The target is a CdiI immunity protein domain-containing protein from Luteitalea sp., possibly just one domain of it: MRSRKARTQGKRRRAKPVLVAVFPELTQVLQGYLHEDFGIEHGSAHEAIAAYRADASDEERARFNREVGRFLRMVHGARISAIRRILARDFRSAWAPRSVAELRSVLFDREDESKSL

The starting design is a 74-residue minibinder: PPPVDFERYDRLFERLAREGDPEAVIAEGYRAMNAADLSERDFEELEDRLNRALEARFGPEVRPLLRRIFLRPA

Folding the sequences together gives this model.
């Protein structure tokens, strides 16, 4: 017989408090824009992030960009499978990037090229 | 921009380290830093100060704590 408790745990679905504290803006984006319906709503992960950047204030975009840099430094050298686990379990995102190159490409929008000047 | 009162943050981080476990210190420290309108340079300096307070209280093994929390082995 099936057990509903084995399927879901409230503790496992919540973002860790330290994660929310360190990555408040990234957490909101991964949950709010890269949710399980993002393909239907936005079309792709790139388009979901573009929608976020269009909706966000200058201050919110700056926080997001800083947090992305911090996150990518934190996971540097990790296997993509470990990163997908973090995104799914710890950030509660539906986005499962296939590679680190995809991860970086989606999170570093084309507009970020102007920041390297 | 107004100068950051780094000494005030040092006192906060020392108090947090005395009263909390490593995850609580990280969470409260980042909440305080994220609540302020900080330049990237000042934010990074405060991260360094927070990490030093963590190391002073809990030893050098906490230095990559965020990485270990999130990238823990199975």
């Amino acid at each position: 017989m099936r057990s509903r408790k084995a399927r879901t745990q409230g503790k496992r679905r919540r973002a860790k408090p330290v994660l929310v504290a360190v990555f408040p803006e990234l957490t909101q984006v991964l949950q709010g824009y890269l949710h399980e319906d993002f393909g239907i709503e936005h079309g792709s992960a790139h388009e979901a992030i573009a929608a976020y950047r269009a909706d966000a204030s200058d201050e919110e975009r700056a926080r997001f960009n800083r947090e992305v840099g911090r996150f990518l430094r934190m996971v540097h050298g990790a296997r993509i499978s470990a990163i997908r686990r973090i995104l799914a379990r710890d950030f509660r995102s539906a986005w499962a990037p296939r590679s680190v190159a995809e991860l970086r490409s989606v999170l570093f929008d084309r507009e970020d090229e102007s920041k390297s000047l | 921009p107004p100068p950051v009162d780094f000494e005030r943050y040092d006192r906060l981080f020392e108090r947090l380290a005395r009263e909390g476990d490593p995850e609580a210190v990280i969470a409260e420290g980042y909440r305080a830093m994220n609540a302020a309108d900080l330049s990237e340079r000042d934010f990074e300096e405060l991260e360094d100060r927070l990490n030093r307070a963590l190391e002073a209280r809990f030893g050098p093994e906490v230095r990559p704590l965020l990485r270990r929390i999130f990238l823990r082995p199975a």

The site is mostly helical. The target's V18, L19, V22, F23, M74, V75 and I86 offer hydrophobic surface, while K16, R70, R73, R85 and R89 supply positive charge. Nothing here has been made or tested, so every structure and outcome is a prediction.

## Trial 1

The binder's R31 rests on target A21, and its L66 on target V22. What follows from R to L at position 31 with L to I at position 66?

The pair is predicted to diminish binding. No reliable pose emerges, so the contacts cannot tell us why.

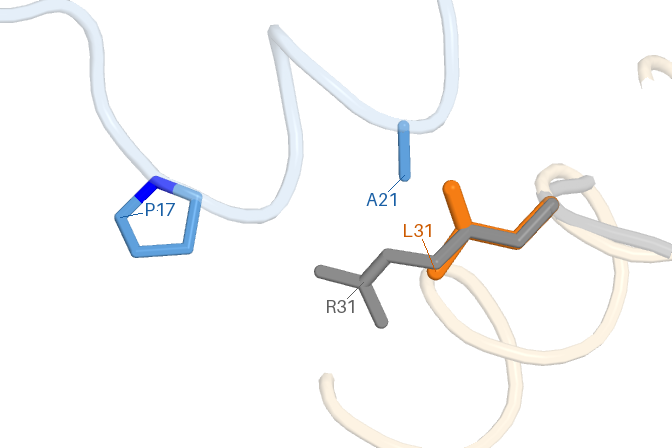
R to L at position 31 near target P17 and A21, with old side chains gray, new ones orange and target residues blue. Dashes in these pictures mark polar contacts in a single prediction; the description keeps to bonds found in a majority of the models.

## Trial 2

Binder N34 hydrogen-bonds to the target's A21 backbone and touches P24. How does N to F at position 34 fare?

Computed binding goes down. The pose is uncertain, but phenylalanine's side chain cannot make that hydrogen bond, which may matter.

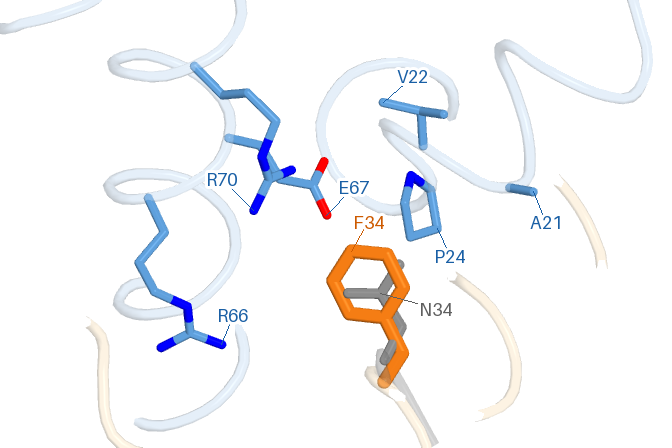
N to F at position 34, near target A21, V22 and P24.

## Trial 3

Binder D48 has no steady partner, while F70 lies against target V18, L19, M74 and I86. What about D to R at position 48 with F to I at position 70?

This design comes out ahead in the prediction and becomes the current lead. R48 also stays clear of the target. I70 trades V18 for F23, and binder L71 leaves I86. A compact hydrophobic side chain may fit better, though either change could be responsible.

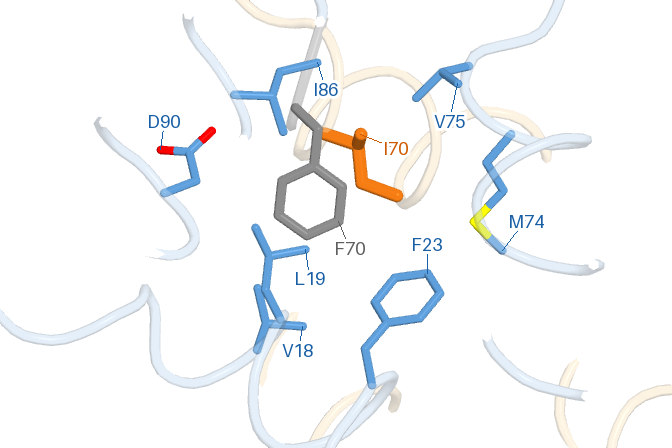
F to I at position 70, among target L19, F23, M74 and I86.

## Trial 4

Binder G20 sits in a loop, with no lasting target contact. What does G to Q at position 20 do?

It is predicted to boost binding, and is kept. Q20 finds no steady partner either, so contacts leave the gain unexplained.

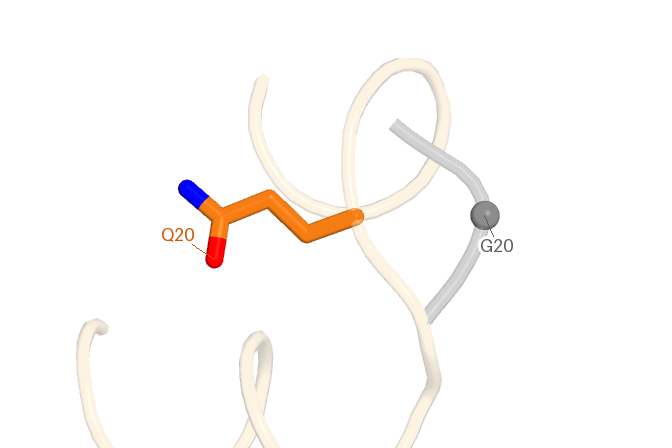
G to Q at position 20, with the old binder overlaid on the new pose.

## Trial 5

Binder I26 touches target V18, and L71 touches V75. What if we make I to M at position 26 and L to F at position 71?

The design is predicted to bind worse. M26 only grazes V18 and V22. F71 reaches M74, V75 and I86, but binder I70 loses F23. The ring may disturb its neighbor, or the looser fit at 26 may be the cost.

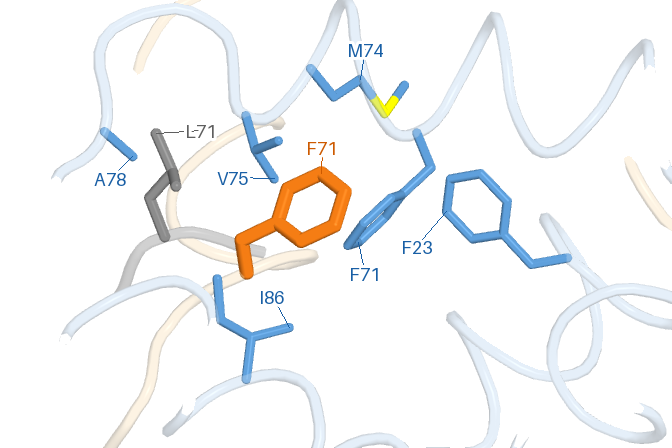
L to F at position 71, near target M74, V75 and I86.

## Trial 6

Binder I70 nestles among target L19, F23, M74 and I86, and A74 touches R89. How do I to W at position 70 and A to Y at position 74 fare?

Computed binding goes down sharply. W70 adds target F71, D90 and F91, but Y74 has no steady contact and the binder shifts. Its L66 loses V22 and M74, and its R67 loses a hydrogen bond to M74. The extra bulk probably displaces the helix.

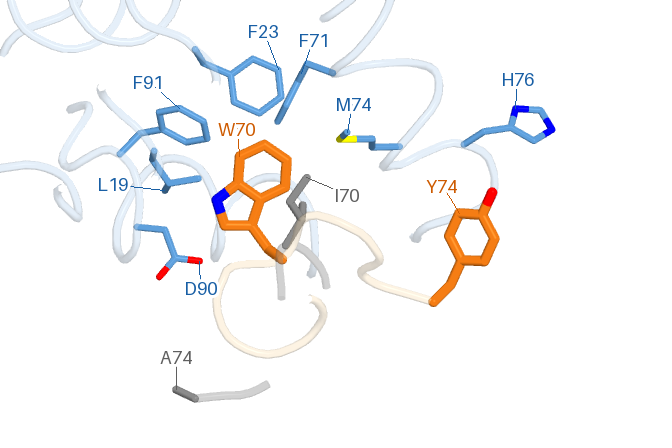
I to W at position 70 and A to Y at position 74, with target L19, F23, M74 and F91.

## Trial 7

Neither V62 nor P64, both in a binder loop, steadily touches the target. What comes of V to A at position 62 with P to G at position 64?

The pair is expected to help, and joins the current lead. Neither new residue engages the target. A more flexible loop might let the next helix settle, but the contacts do not show this.

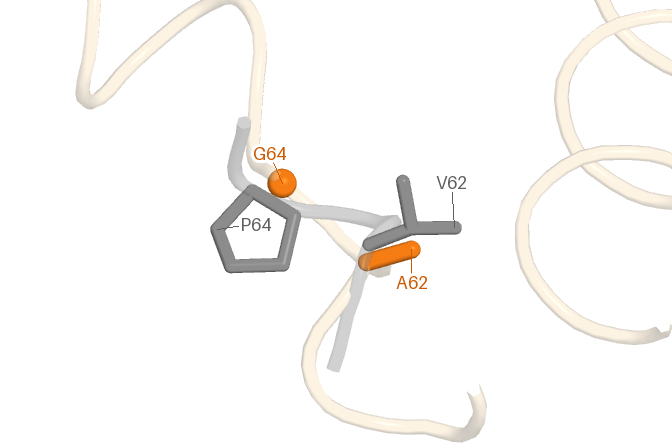
V to A at position 62 and P to G at position 64.

## Trial 8

Binder R67 lies against target M74 and hydrogen-bonds to the M74 and H76 backbones. What happens with R to Y at position 67?

It comes out behind in the prediction. Y67 still touches M74 but makes neither bond. Backbone carbonyls here may favor a flexible, positive side chain over a ring.

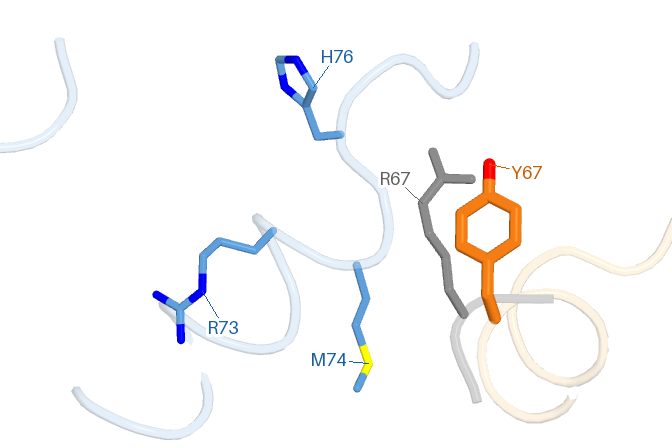
R to Y at position 67, beside target M74 and H76.

## Trial 9

Binder I70 now contacts target L19, F23 and M74, while A74 brushes R89. What about I to Q at position 70 with A to D at position 74?

The design is predicted to bind far worse. D74 forms a salt bridge with R89, and Q70 touches L19, M74 and I86, but binder L71 loses V75. Placing a polar amide among hydrophobic residues plausibly costs more than the bridge returns.

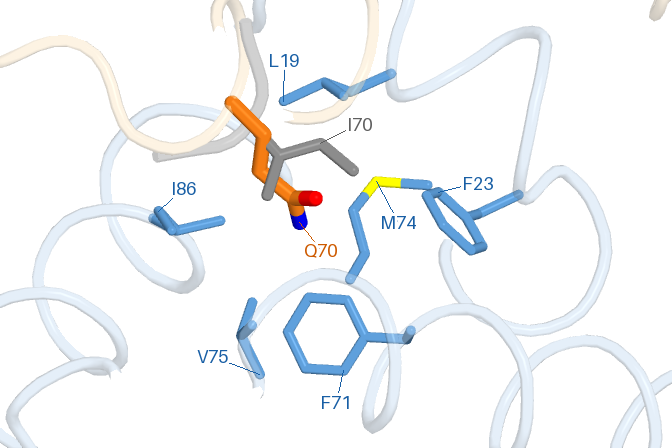
I to Q at position 70, among target L19, F23, M74 and I86.

## Trial 10

Binder R67 bonds to the target's M74 and H76 backbones, and I70 meets L19, F23 and M74. Where do R to E at position 67 and I to R at position 70 take us?

They are expected to hurt badly. Neither holds a steady contact, the pose moves, and binder L71 leaves V75. Glutamate cannot donate to carbonyls and arginine is costly to bury, so both may contribute.

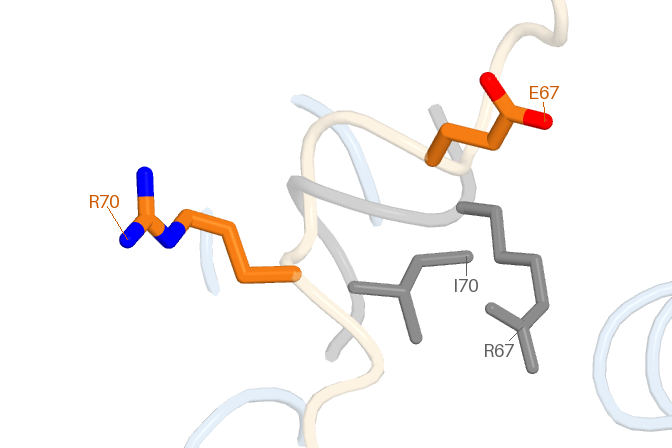
I to R at position 70 and R to E at position 67, with the old binder overlaid on the new pose.

## Trial 11

Binder I26 rests on target V18, and L71 on V75. What is the effect of I to V at position 26 with L to V at position 71?

Computed binding goes down. V26 keeps V18, but V71 only skims M74, V75 and I86, suggesting that it is too short.

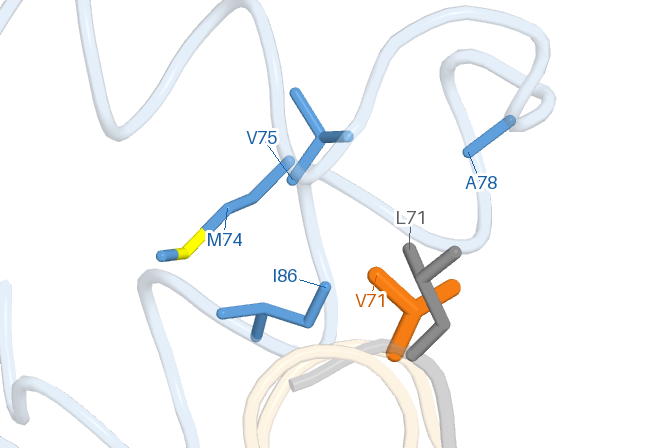
L to V at position 71, near target M74, V75 and I86.

## Trial 12

Binder E47 forms a salt bridge with target R70, and L71 touches V75. How do E to D at position 47 and L to M at position 71 fare?

This design is predicted to bind better and becomes the current lead. D47 gives up the bridge, while M71 keeps V75. Binder E23 gains a salt bridge with K16, and R72 a backbone hydrogen bond to R85, though it nears the like-charged R89 and R67 loses H76. Flexible methionine may permit this resettling, but neither change is tried alone.

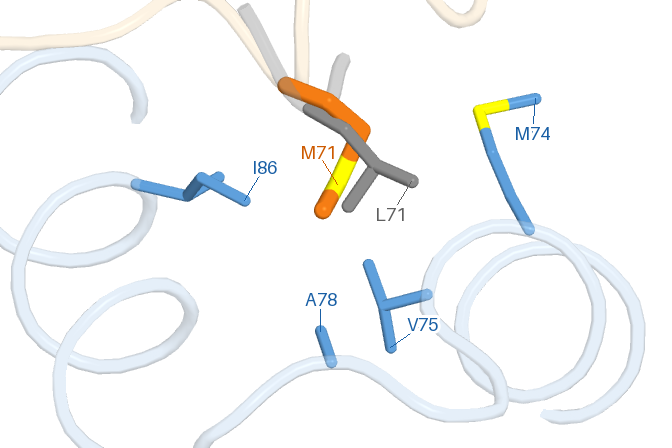
L to M at position 71, near target M74, V75 and I86.

## Trial 13

The binder's E44 makes only glancing contact with target R73. What does E to P at position 44 do?

It is expected to hurt. P44 has no steady contact, and the links from binder E23 to K16 and R72 to R85 vanish. Proline probably distorts the helix.

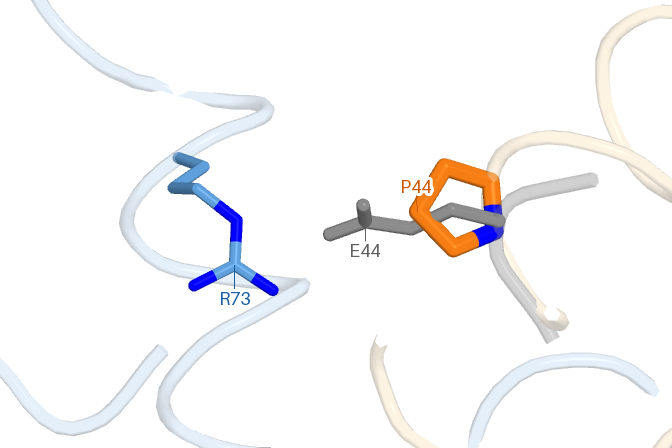
E to P at position 44, near target R73.

## Trial 14

Binder R67 lies against target M74 and bonds to its backbone. What about R to K at position 67?

Computed binding is essentially unchanged, and the current lead keeps arginine. K67 touches M74 without the bond, so length and positive charge may matter more than the bond itself.

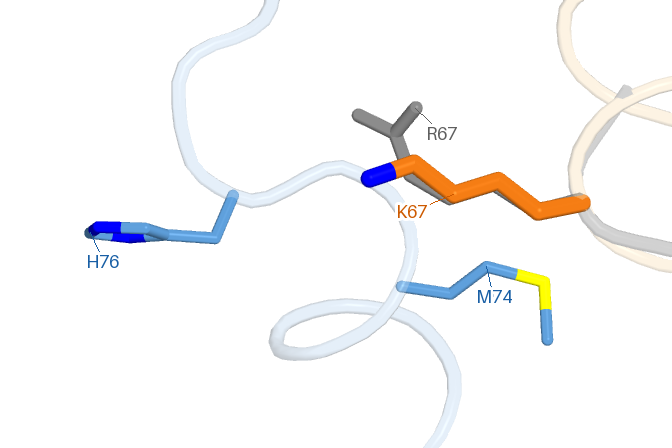
R to K at position 67, beside target M74 and H76.

## Trial 15

Binder A27 sits against target V18. What follows from A to L at position 27?

The change is predicted to diminish binding greatly. L27 meets P17 instead, and salt bridges disappear from binder E23 to K16 and from E40 to R70 and R73. The larger side chain likely wedges the surfaces apart.

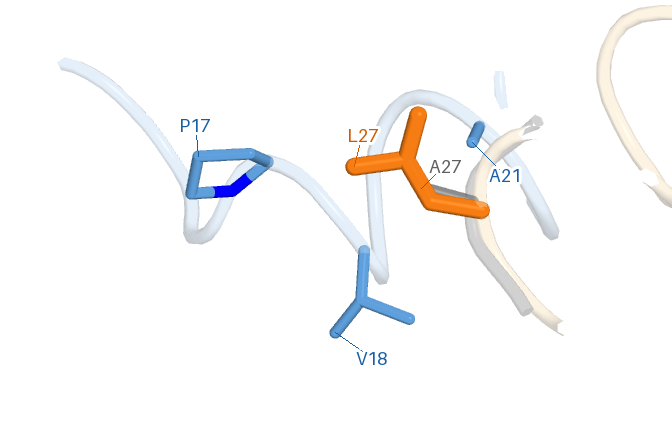
A to L at position 27, near target P17, V18 and A21.

## Trial 16

Binder R67 holds target M74. R72 pairs with D90, bonds through backbone to R85, touches R89 and lies near K16. What about R to I at position 67 with R to D at position 72?

The pair comes out far behind in the prediction. I67 scarcely reaches M74 and D72 scarcely reaches R89, while binder E23 loses K16 and M71 loses V75. Relieving charge repulsion apparently cannot repay the loss of long side chains.

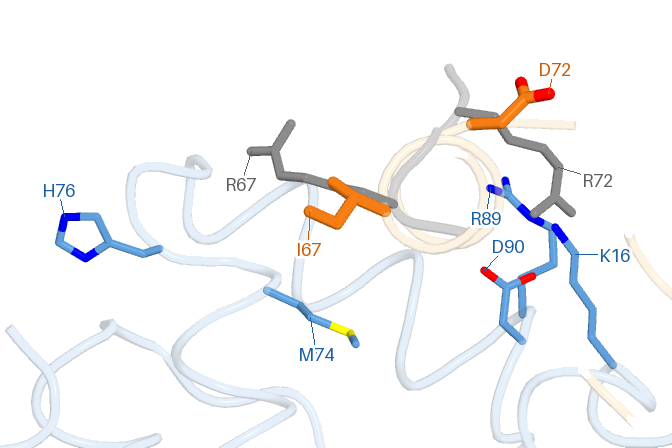
R to D at position 72 and R to I at position 67, with target K16, M74, R89 and D90.

## Trial 17

Binder I26 touches target V18, while N34 bonds to the A21 backbone and touches P24. How do I to V at position 26 and N to Y at position 34 fare?

Computed binding goes down steeply. V26 keeps V18, and Y34 touches V22 and P24 and hydrogen-bonds to R70 and the V22 backbone. Yet binder E23 loses K16, E40 loses R73 and R72 slips off R89. Like phenylalanine earlier, tyrosine may be too bulky, though V26 could share the blame.

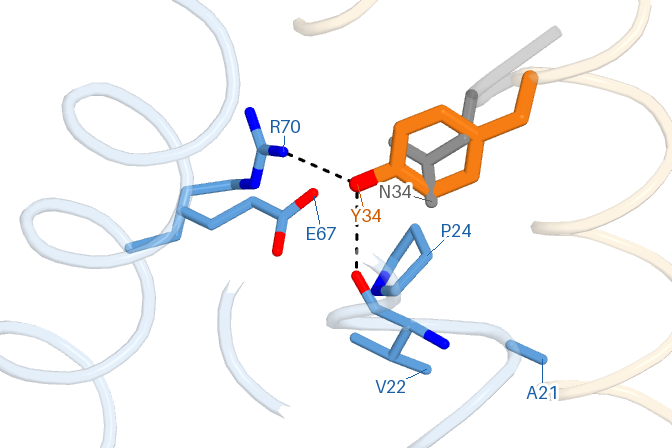
N to Y at position 34, near target A21, V22, P24 and R70.

## The best design

The design from trial 12, which also carries the changes of trials 3, 4 and 7, is predicted to bind far better than the start: PPPVDFERYDRLFERLAREQDPEAVIAEGYRAMNAADLSERDFEELDRRLNRALEARFGPEARGLLRRIIMRPA

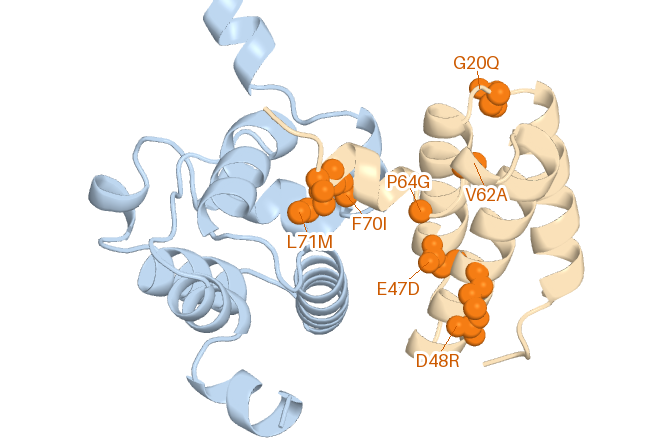
The final complex, with the target pale blue, the binder pale orange and changed side chains as orange spheres.

The predictions favor hydrophobic packing from two binder helices. On one, I26 and a small A27 meet target V18, Y30 covers V22, and a compact, polar N34 bonds to the A21 backbone. On the other, L66 meets V22 and M74, a medium-sized hydrophobic residue at 70 fits against L19, M74 and I86, and methionine at 71 reaches V75. Position 67 favors arginine or lysine beside M74.

Around this core, the model pairs binder E23 with target K16, E40 with R70 and R73, and R72 with D90. The predictions disfavor leucine at 27, aromatic rings at 34 or 67, and proline at 44. Designs with a very large, polar or charged residue at 70 also fall far behind, though each carries a second change.